# Engineering a nanobody against a RelE/ParE family toxin

The target is a RelE/ParE family toxin from a type II toxin-antitoxin system of Methanomicrobiaceae. The site considered here comprises its N-terminal segment and the neighboring helices and strands.

Target sequence: MTYSLLATKRFRKELSLLDDATKKRVKEALAGLIEDPFTSRPNVDIKQLKNMTPKKYRLRVGDYRIFFYIGNNEIKLLKIADRKTAYKR

Starting nanobody sequence: QVQLQESGGGLVQPGGSLRLSCAASGSILSFLQMGWYRQAPGKQRELVAAITIRGSTNYADSVKGRFTISRDNAKNTVYLQMNSLKPEDTAVYYCTAESRSNLRQYWGQGTQVTVSS

Modelled complex:
Amino acid sequence: MTYSLLATKRFRKELSLLDDATKKRVKEALAGLIEDPFTSRPNVDIKQLKNMTPKKYRLRVGDYRIFFYIGNNEIKLLKIADRKTAYKR
Amino acid sequence: QVQLQESGGGLVQPGGSLRLSCAASGSILSFLQMGWYRQAPGKQRELVAAITIRGSTNYADSVKGRFTISRDNAKNTVYLQMNSLKPEDTAVYYCTAESRSNLRQYWGQGTQVTVSS
């Protein structure tokens, strides 16, 4: 089962600010994510965030975290944060 | 920029077939996913079918076994083969694509499919 990706304006801006090597890694991880957004596996490192409504997830790509949630047949990409700031307000 | 152009819509009798095409044009044409949505009068837009860059497909339950999505990488074109059409399939069909480079989702103008006697 595959899902449509919907990226917010914030997410697209944050992606555009990454260096080329990191962009490539993020895009490769996203290609894997759309194949199965639920199963954490090599190169698609997924974790559900606790105590969130709606349920939210993060995809780890090197020093960065991609936050997303899953709707009806859609993965909504919310933001990209580096490890140091990923869980801060 | 990416532009999507649908074709192949029209009027068809129940039980008939249509093949929709959507050609992408513009700068770099690399897409994580291409697909089709539809919207009937008074209804919300719904996913019909999608195909990923790796070739994986997804279909709405209402069209499984009747519709087939495919893509031609050389032509940057996605197709929707629609068989055994029903009046309930009547809608405007929209092509969509998500650019691999900037993750923007692009939409076509839509093509009307009408299934009626």
């Amino acid at each position: 089962m595959t899902y449509s990706l919907l990226a917010t304006k914030r997410f697209r801006k944050e992606l555009s600010l990454l260096d080329d090597a990191t962009k490539k890694r993020v895009k490769e991880a996203l290609a894997g994510l759309i194949e199965d957004p639920f199963t954490s596996r090599p190169n698609v490192d997924i974790k559900q965030l606790k105590n969130m409504t709606p349920k939210k997830y993060r995809l780890r790509v090197g020093d960065y975290r991609i936050f997303f949630y899953i709707g009806n047949n859609e993965i909504k990409l919310l933001k990209i944060a580096d490890r140091k700031t990923a869980y801060k307000r | 920029q990416v532009q999507l152009q649908e074709s192949g819509g029209g009027l068809v009798q129940p039980g008939g077939s249509l093949r929709l095409s959507c050609a992408a044009s513009g700068s770099i044409l690399s897409f994580l996913q291409m697909g089709w949505y539809r919207q009937a009068p008074g209804k919300q837009r719904e996913l019909v079918a999608a195909i990923t860059i790796r070739g994986s497909t997804n279909y709405a339950d209402s069209v499984k076994g009747r519709f087939t999505i495919s893509r031609d990488n050389a032509k940057n074109t996605v197709y929707l083969q629609m068989n055994s059409l029903k009046p309930e399939d009547t809608a405007v069909y929209y092509c969509t694509a998500e650019s691999r480079s900037n993750l923007r989702q692009y939409w076509g103008q839509g093509t009307q499919v009408t299934v009626s006697s």

Binding has not been measured, and every structure and outcome described here is a computed prediction. Each candidate is made from the best design so far, called the parent sequence, and compared with it. All mutations are in the binder's complementarity-determining regions (CDRs), and numbering is sequential along each chain, not by an antibody scheme. The starting nanobody has no reliably predicted position on the toxin.

## Candidate 1: leucine 32 to isoleucine, asparagine 58 to leucine

The predicted outcome of these CDR1 and CDR2 mutations for engagement of the target is essentially no change. Neither parent nor candidate settles into a dependable pose, so there are no contacts to interpret. The starting sequence remains the parent.

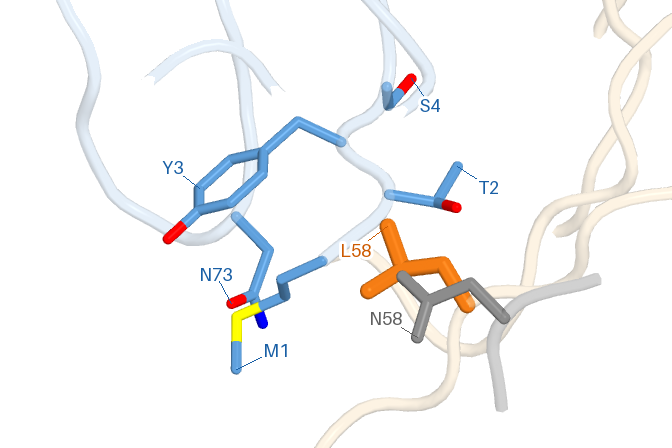
Asparagine 58 to leucine, with the old side chain in gray, the new one in orange, and target Met1, Thr2, Tyr3, Ser4 and Asn73 in blue. The close-ups each come from a single predicted structure, whose polar contacts are dashed; only those that persist from model to model count as bonds in the text.

## Candidate 2: arginine 54 to tyrosine

Relative to the parent sequence, this mutation is predicted to make the nanobody a poorer binder. CDR2 exchanges a positive charge for an aromatic ring, but with both poses uncertain, contacts cannot explain the loss. Arginine stays.

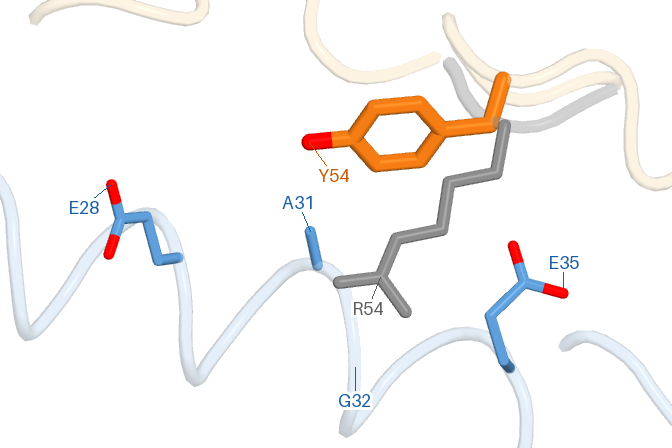
Arginine 54 to tyrosine, with target Glu28, Ala31, Gly32 and Glu35.

## Candidate 3: isoleucine 53 to leucine

If tested, this candidate is expected to come out about level with the parent sequence. The mutation moves the branch point of a hydrophobic CDR2 side chain, and the binding geometry remains unresolved. It is not carried forward.

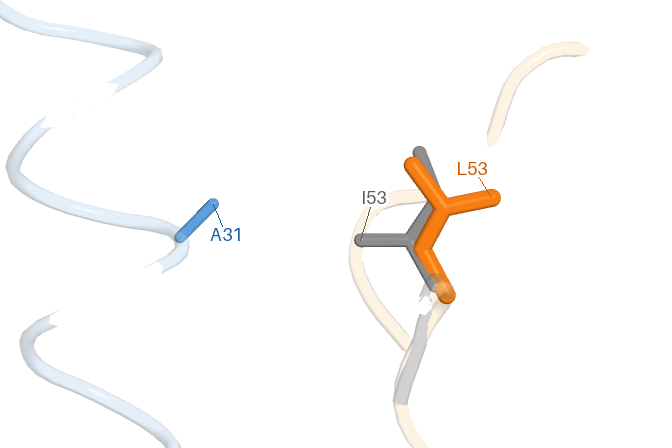
Isoleucine 53 to leucine, with target Ala31.

## Candidate 4: glutamate 98 to isoleucine, serine 101 to alanine

The computed outcome of these CDR3 mutations is an improvement, and the nanobody now takes up a defined position. Binder Ile98 rests against Leu5 in a target strand, while the backbone of binder Ala101 hydrogen-bonds to Lys27 in a target helix.

Isoleucine plausibly suits this nonpolar spot better than glutamate, whose charge is costly to bury, although the contributions of the two mutations cannot be separated. Both enter the parent sequence.

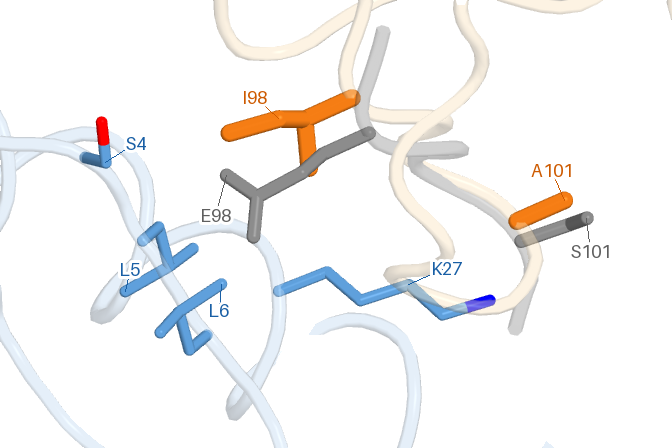
Glutamate 98 to isoleucine and serine 101 to alanine, with target Ser4, Leu5, Leu6 and Lys27.

## Candidate 5: threonine 52 to serine

Compared with the parent sequence, this mutation gives a better predicted binder. In CDR2, Thr52 lies against target Ile34 and hydrogen-bonds to target Glu35. Serine keeps that bond but lies against target Thr2 instead.

Target Thr2 also gains a hydrogen bond from binder Gln33 and a backbone-to-backbone bond with binder Thr57. Removing a methyl group may let CDR2 settle closer to the toxin's N-terminus. Ser52 is kept.

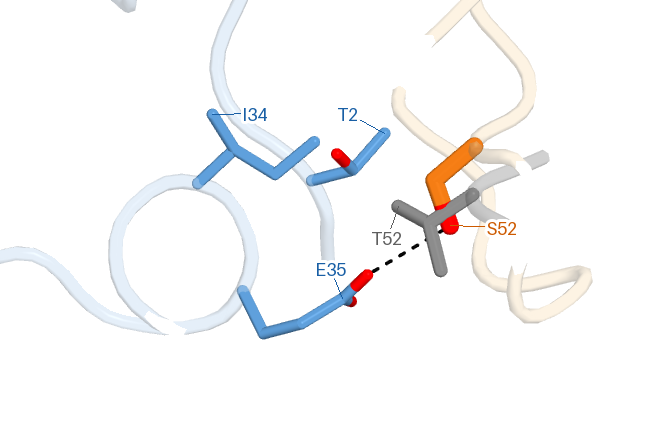
Threonine 52 to serine, with target Thr2, Ile34 and Glu35.

## Candidate 6: leucine 32 to isoleucine, asparagine 58 to leucine

In the present background, this pair is expected to come out ahead of the parent sequence. Binder Ile32 keeps leucine's contacts with target Ala31 and Ile34 and also reaches Leu5 and Leu30. Binder Asn58 touches target Met1 and Thr2 and hydrogen-bonds to the latter's backbone, whereas Leu58 lies along target Thr2, Tyr3, Ser4 and Asn73.

Broader packing apparently outweighs the loss of that bond and of the one from binder Gln33 to target Thr2. Both mutations are adopted. The same pair makes no clear difference in candidate 1, which suggests that packing changes help only once a pose is established.

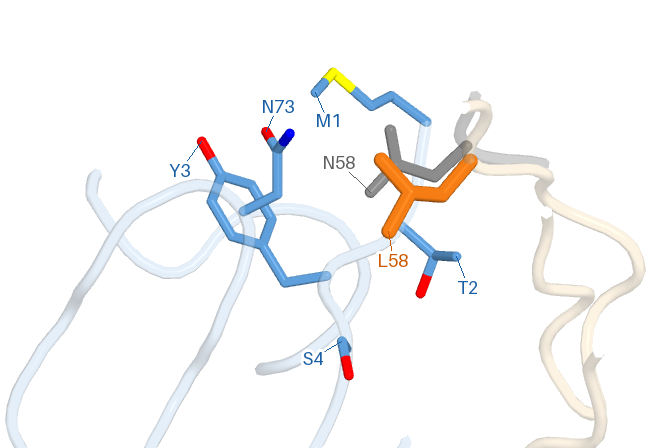
Asparagine 58 to leucine, with target Met1, Thr2, Tyr3, Ser4 and Asn73.

## Candidate 7: arginine 54 to leucine, leucine 103 to methionine

The modelled outcome for engagement of the target is a loss. Binder Arg54 forms a salt bridge with target Glu28 and rests on Ala31 and Glu35; leucine retains only the Glu35 contact. In CDR3, Leu103 fits against target Ala7, Phe11, Arg12 and Leu15, and methionine trades Ala7 for Leu5 and Leu30.

Removing a positive charge beside an acidic helix could be costly, as could immobilizing a flexible methionine. Neither mutation is kept.

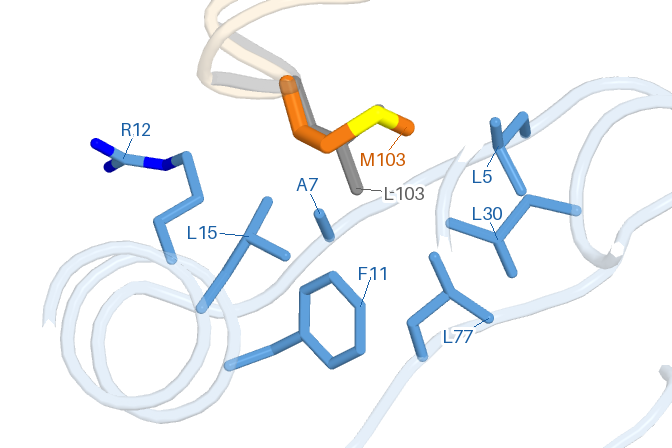
Leucine 103 to methionine, with target Leu5, Ala7, Phe11, Arg12, Leu15, Leu30 and Leu77.

## Candidate 8: asparagine 102 to serine

Relative to the parent sequence, this mutation yields a roughly equivalent predicted binder. Both side chains only graze target Arg12 and Leu15, so exchanging one small polar group for another probably matters little. The parent is unchanged.

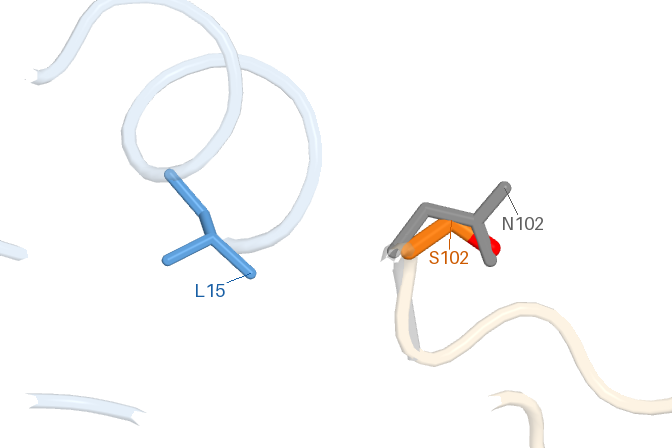
Asparagine 102 to serine, with target Leu15.

## Candidate 9: serine 56 to leucine, alanine 101 to aspartate

If tested, this pair is expected to fall far behind the parent sequence. Binder Asp101 keeps the backbone bond to target Lys27 and adds a salt bridge with it. Binder Leu56 still touches target Met1, but replaces serine's hydrogen bond to target Glu35 with simple packing. Binder Ser52 loses its hold on target Thr2 and Glu35, and that glutamate pairs with binder Arg54.

Disruption around Ser52 may outweigh the new salt bridges, though the aspartate could also contribute. Both mutations are discarded.

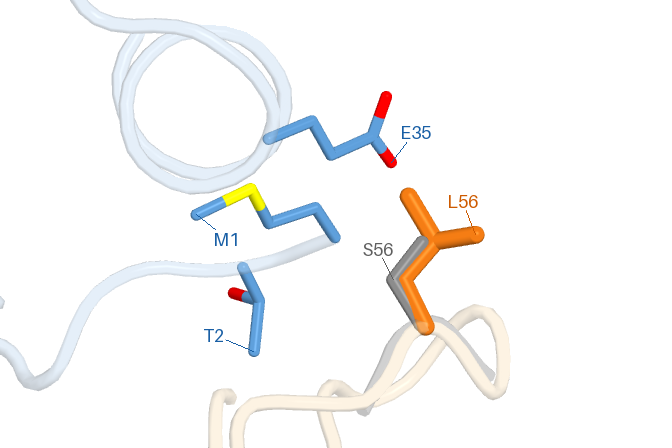
Serine 56 to leucine, with target Met1, Thr2 and Glu35.

## Candidate 10: serine 52 to arginine

The predicted outcome of this mutation is a large loss. Serine fits against target Thr2 and bonds to target Glu35, but with arginine the nanobody can no longer be placed reliably. The space is probably too tight for a long side chain, even one whose charge complements the glutamate. Ser52 stays.

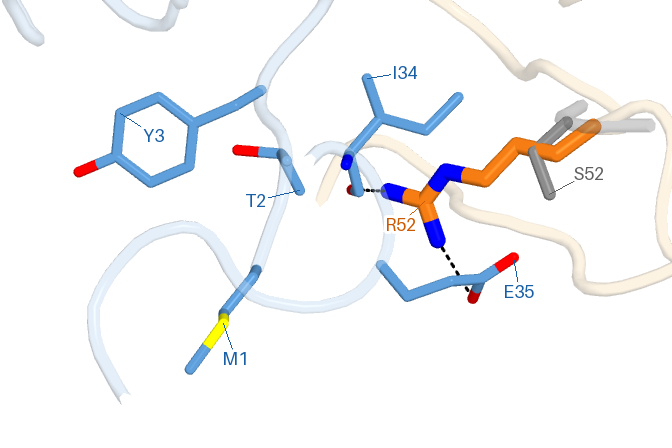
Serine 52 to arginine, with target Met1, Thr2, Tyr3, Ile34 and Glu35.

## Candidate 11: leucine 58 to tyrosine, leucine 103 to phenylalanine

Together these mutations make the nanobody a poorer predicted binder than its parent. Binder Tyr58 gives up target Tyr3 and Ser4 and picks up Met1. Binder Phe103 loses target Ala7 while reaching Leu5, Lys27 and Leu30, and binder Gln33 regains its bond to target Thr2.

The rigid rings may fit less well than the leucines despite their reach, but either could be responsible. Both leucines remain.

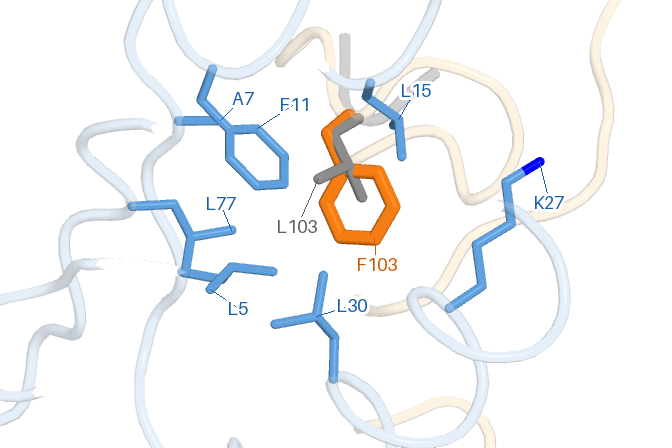
Leucine 103 to phenylalanine, with target Leu5, Ala7, Phe11, Leu15, Lys27, Leu30 and Leu77.

## Candidate 12: serine 56 to glycine

This candidate is expected to finish ahead of the parent sequence. Binder Ser56 rests on target Met1 and hydrogen-bonds to target Glu35, whereas glycine merely brushes those residues and Thr2. Meanwhile, the bond from binder Gln33 to target Thr2 returns.

Glycine allows backbone conformations that other residues disfavor, so it may relax the CDR2 turn enough to repay the lost contacts. Gly56 joins the parent sequence.

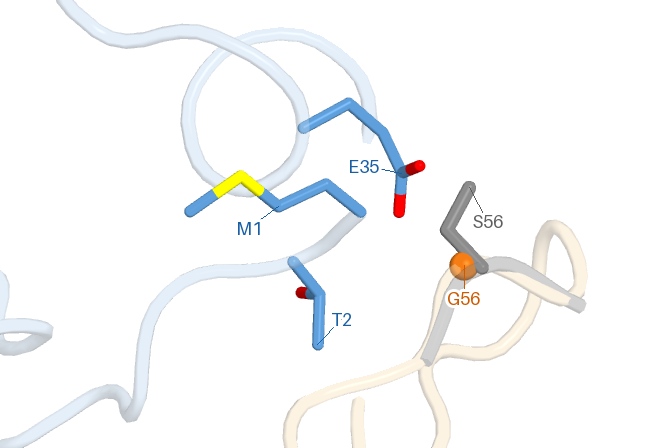
Serine 56 to glycine, with target Met1, Thr2 and Glu35.

## Candidate 13: glycine 56 to tryptophan, leucine 103 to tyrosine

The computed effect on engagement of the target is a large loss. Binder Trp56 lies against target Thr2 and Glu35, hydrogen-bonding to the latter, and binder Tyr103 exchanges target Ala7 for Leu5 and Leu77. Binder Gln33 and Leu47 now touch target Ser4, and binder Tyr37 bonds to target Glu74.

However, binder Ile32 loses target Leu5 and Leu30, and binder Gln33 loses its bond to target Thr2. The added bulk seems to shift the nanobody, creating peripheral contacts at the expense of central ones. Neither mutation is retained.

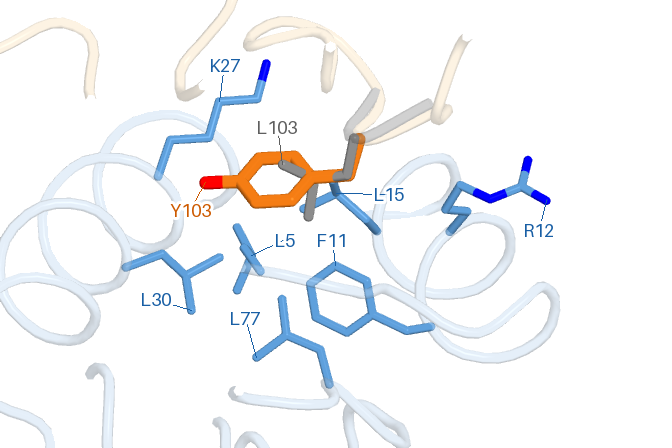
Leucine 103 to tyrosine, with target Leu5, Phe11, Arg12, Leu15, Lys27, Leu30 and Leu77.

## Candidate 14: isoleucine 53 to serine

Relative to the parent sequence, this mutation is predicted to weaken binding. Binder Ile53 only skims target Ala31, and serine makes no lasting contact. Elsewhere, binder Arg54 gains a salt bridge with target Glu28, and binder Ala101 regains its backbone bond to target Lys27.

These contacts do not readily explain the loss; isoleucine may help to shape the loop. It is retained.

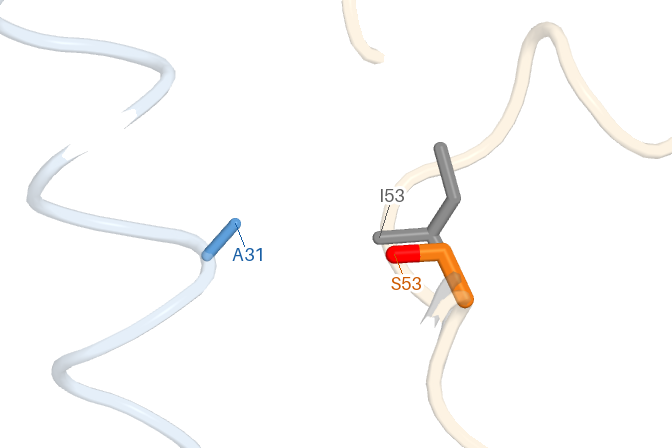
Isoleucine 53 to serine, with target Ala31.

## Candidate 15: arginine 100 to lysine

If tested, this candidate is expected to be about level with its parent. Binder Lys100 makes fuller contact with target Lys27 than arginine does, and binder Arg54 pairs with target Glu28. A positive charge still lies near the target lysine, which may limit any benefit. Arg100 stays.

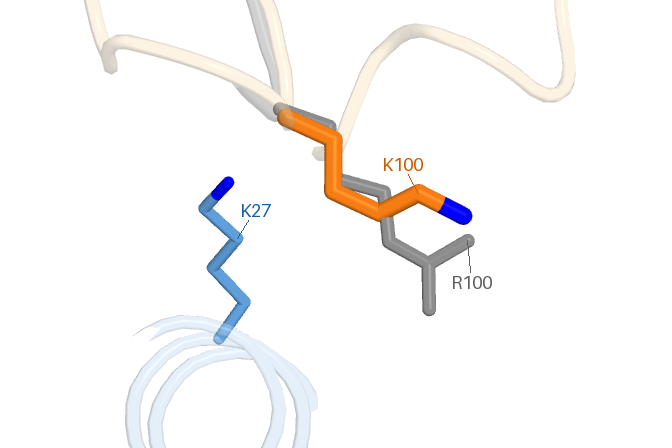
Arginine 100 to lysine, with target Lys27.

## Candidate 16: asparagine 102 to tryptophan, arginine 104 to tyrosine

The predicted outcome of this CDR3 pair is a large loss. Binder Trp102 rests on target Ser16, replacing asparagine's faint contacts with target Arg12 and Leu15. Binder Tyr104 lies against target Arg12, where Arg104 places a like charge.

Relieving that repulsion would ordinarily help, so the contacts leave the result unexplained. The loop may accommodate large rings poorly. Both mutations are dropped.

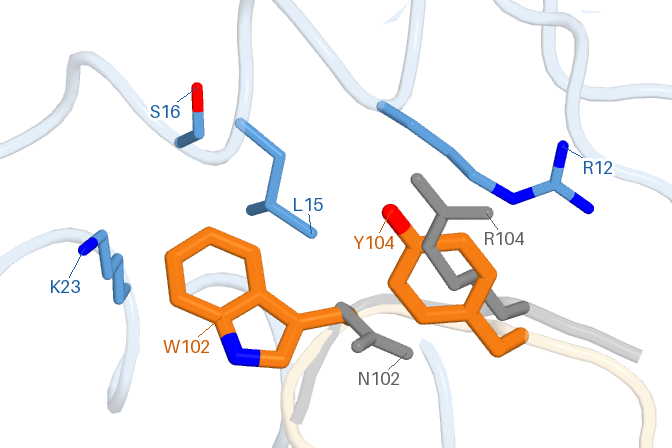
Asparagine 102 to tryptophan and arginine 104 to tyrosine, with target Arg12, Leu15, Ser16 and Lys23.

## Candidate 17: asparagine 102 to threonine, arginine 104 to glutamate

Against the parent sequence, these mutations give a comparable predicted binder. Binder Thr102, like asparagine, grazes target Arg12 and Leu15. Binder Glu104 removes the like-charge pairing but scarcely reaches target Arg12, while binder Arg54 gains a salt bridge with target Glu28 and a hydrogen bond to its backbone.

The charge reversal may achieve little because it creates no salt bridge of its own. The parent stands.

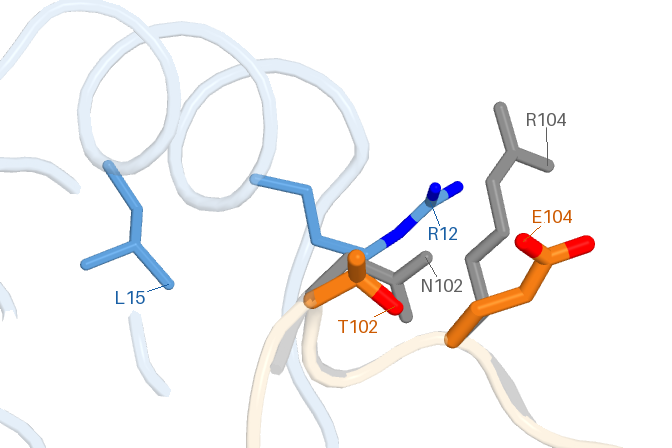
Asparagine 102 to threonine and arginine 104 to glutamate, with target Arg12 and Leu15.

## Candidate 18: isoleucine 98 to proline

This candidate is expected to trail the parent sequence by a wide margin. Isoleucine sits against target Leu5, whereas proline leaves the complex without a trustworthy pose. Proline restricts the backbone and lacks an amide hydrogen, so it may distort the base of CDR3 as well as disturb packing. Ile98 is kept.

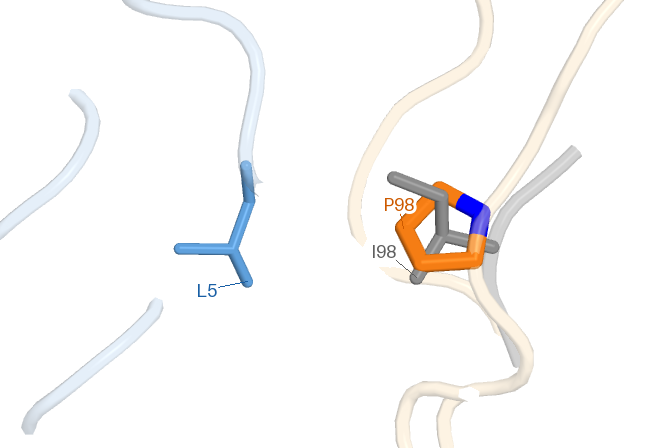
Isoleucine 98 to proline, with target Leu5.

## Candidate 19: arginine 54 to tyrosine

In this background, the modelled outcome of the mutation is a large loss. Both side chains lie against target Ala31 and Glu35, and binder Ala101 regains its backbone bond to target Lys27, so contacts alone do not account for it.

A positive charge near target Glu28 and Glu35 may be valuable even without a persistent salt bridge, an inference consistent with candidates 2 and 7. Arg54 remains.

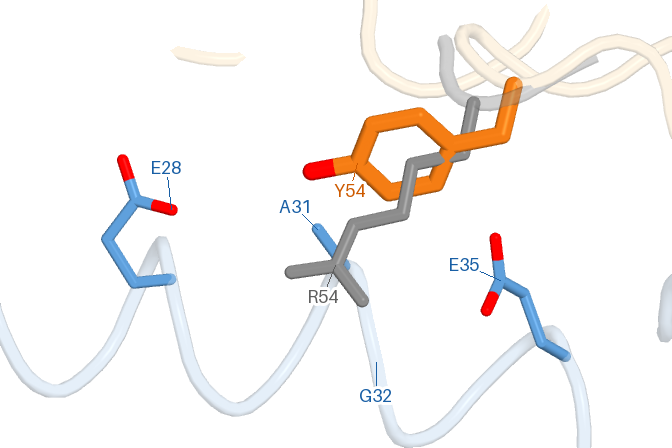
Arginine 54 to tyrosine, with target Glu28, Ala31, Gly32 and Glu35.

## The resulting design and what the target favors

The best design is candidate 12, which carries Ile32, Ser52, Gly56, Leu58, Ile98 and Ala101. It has a confidently modelled interface and is predicted to engage the toxin far better than the starting nanobody.

Final sequence: QVQLQESGGGLVQPGGSLRLSCAASGSILSFIQMGWYRQAPGKQRELVAAISIRGGTLYADSVKGRFTISRDNAKNTVYLQMNSLKPEDTAVYYCTAISRANLRQYWGQGTQVTVSS

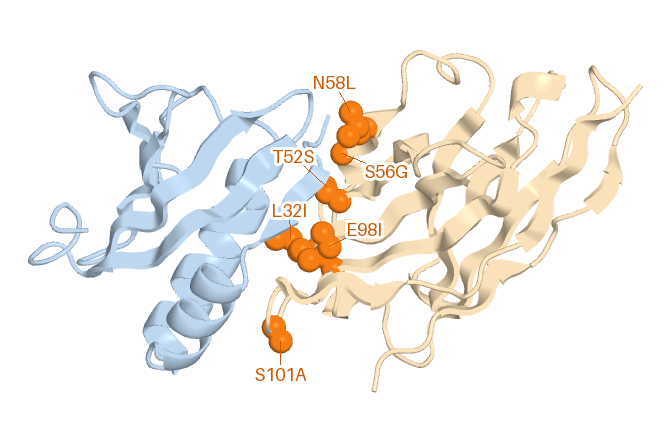
The final complex, with the target in pale blue, the binder in pale orange, and side chains that differ from the start as orange spheres.

The predictions favor medium-sized aliphatic side chains on the toxin's nonpolar surface. Binder Ile32 and Ile98 converge on target Leu5, with Ile32 also covering target Leu30, Ala31 and Ile34. Binder Leu103 fits against target Ala7, Phe11, Arg12, Leu15 and Leu30.

Along the toxin's N-terminal segment, they favor close approach and hydrogen bonding. Binder Gln33 bonds to target Thr2 and to the backbone of Tyr3 and Leu5, binder Thr57 pairs backbones with target Thr2, and binder Leu58 packs alongside. Small residues suit this part of CDR2: serine at 52, bonding to target Glu35, and glycine at 56. Beside the acidic helix, binder Ile53 and Arg54 are best preserved.

The predictions argue against arginine at binder position 52, serine at 53, tyrosine at 54 and proline at 98. They also disfavor bulk at 56 and aromatic rings at 58 and 102 to 104, although that evidence comes only from paired mutations. Conservative changes at 100 and 102 make little difference. Overall, they favor a snug aliphatic center bordered by a compact, hydrogen-bonded CDR2 over extra contacts that disturb either.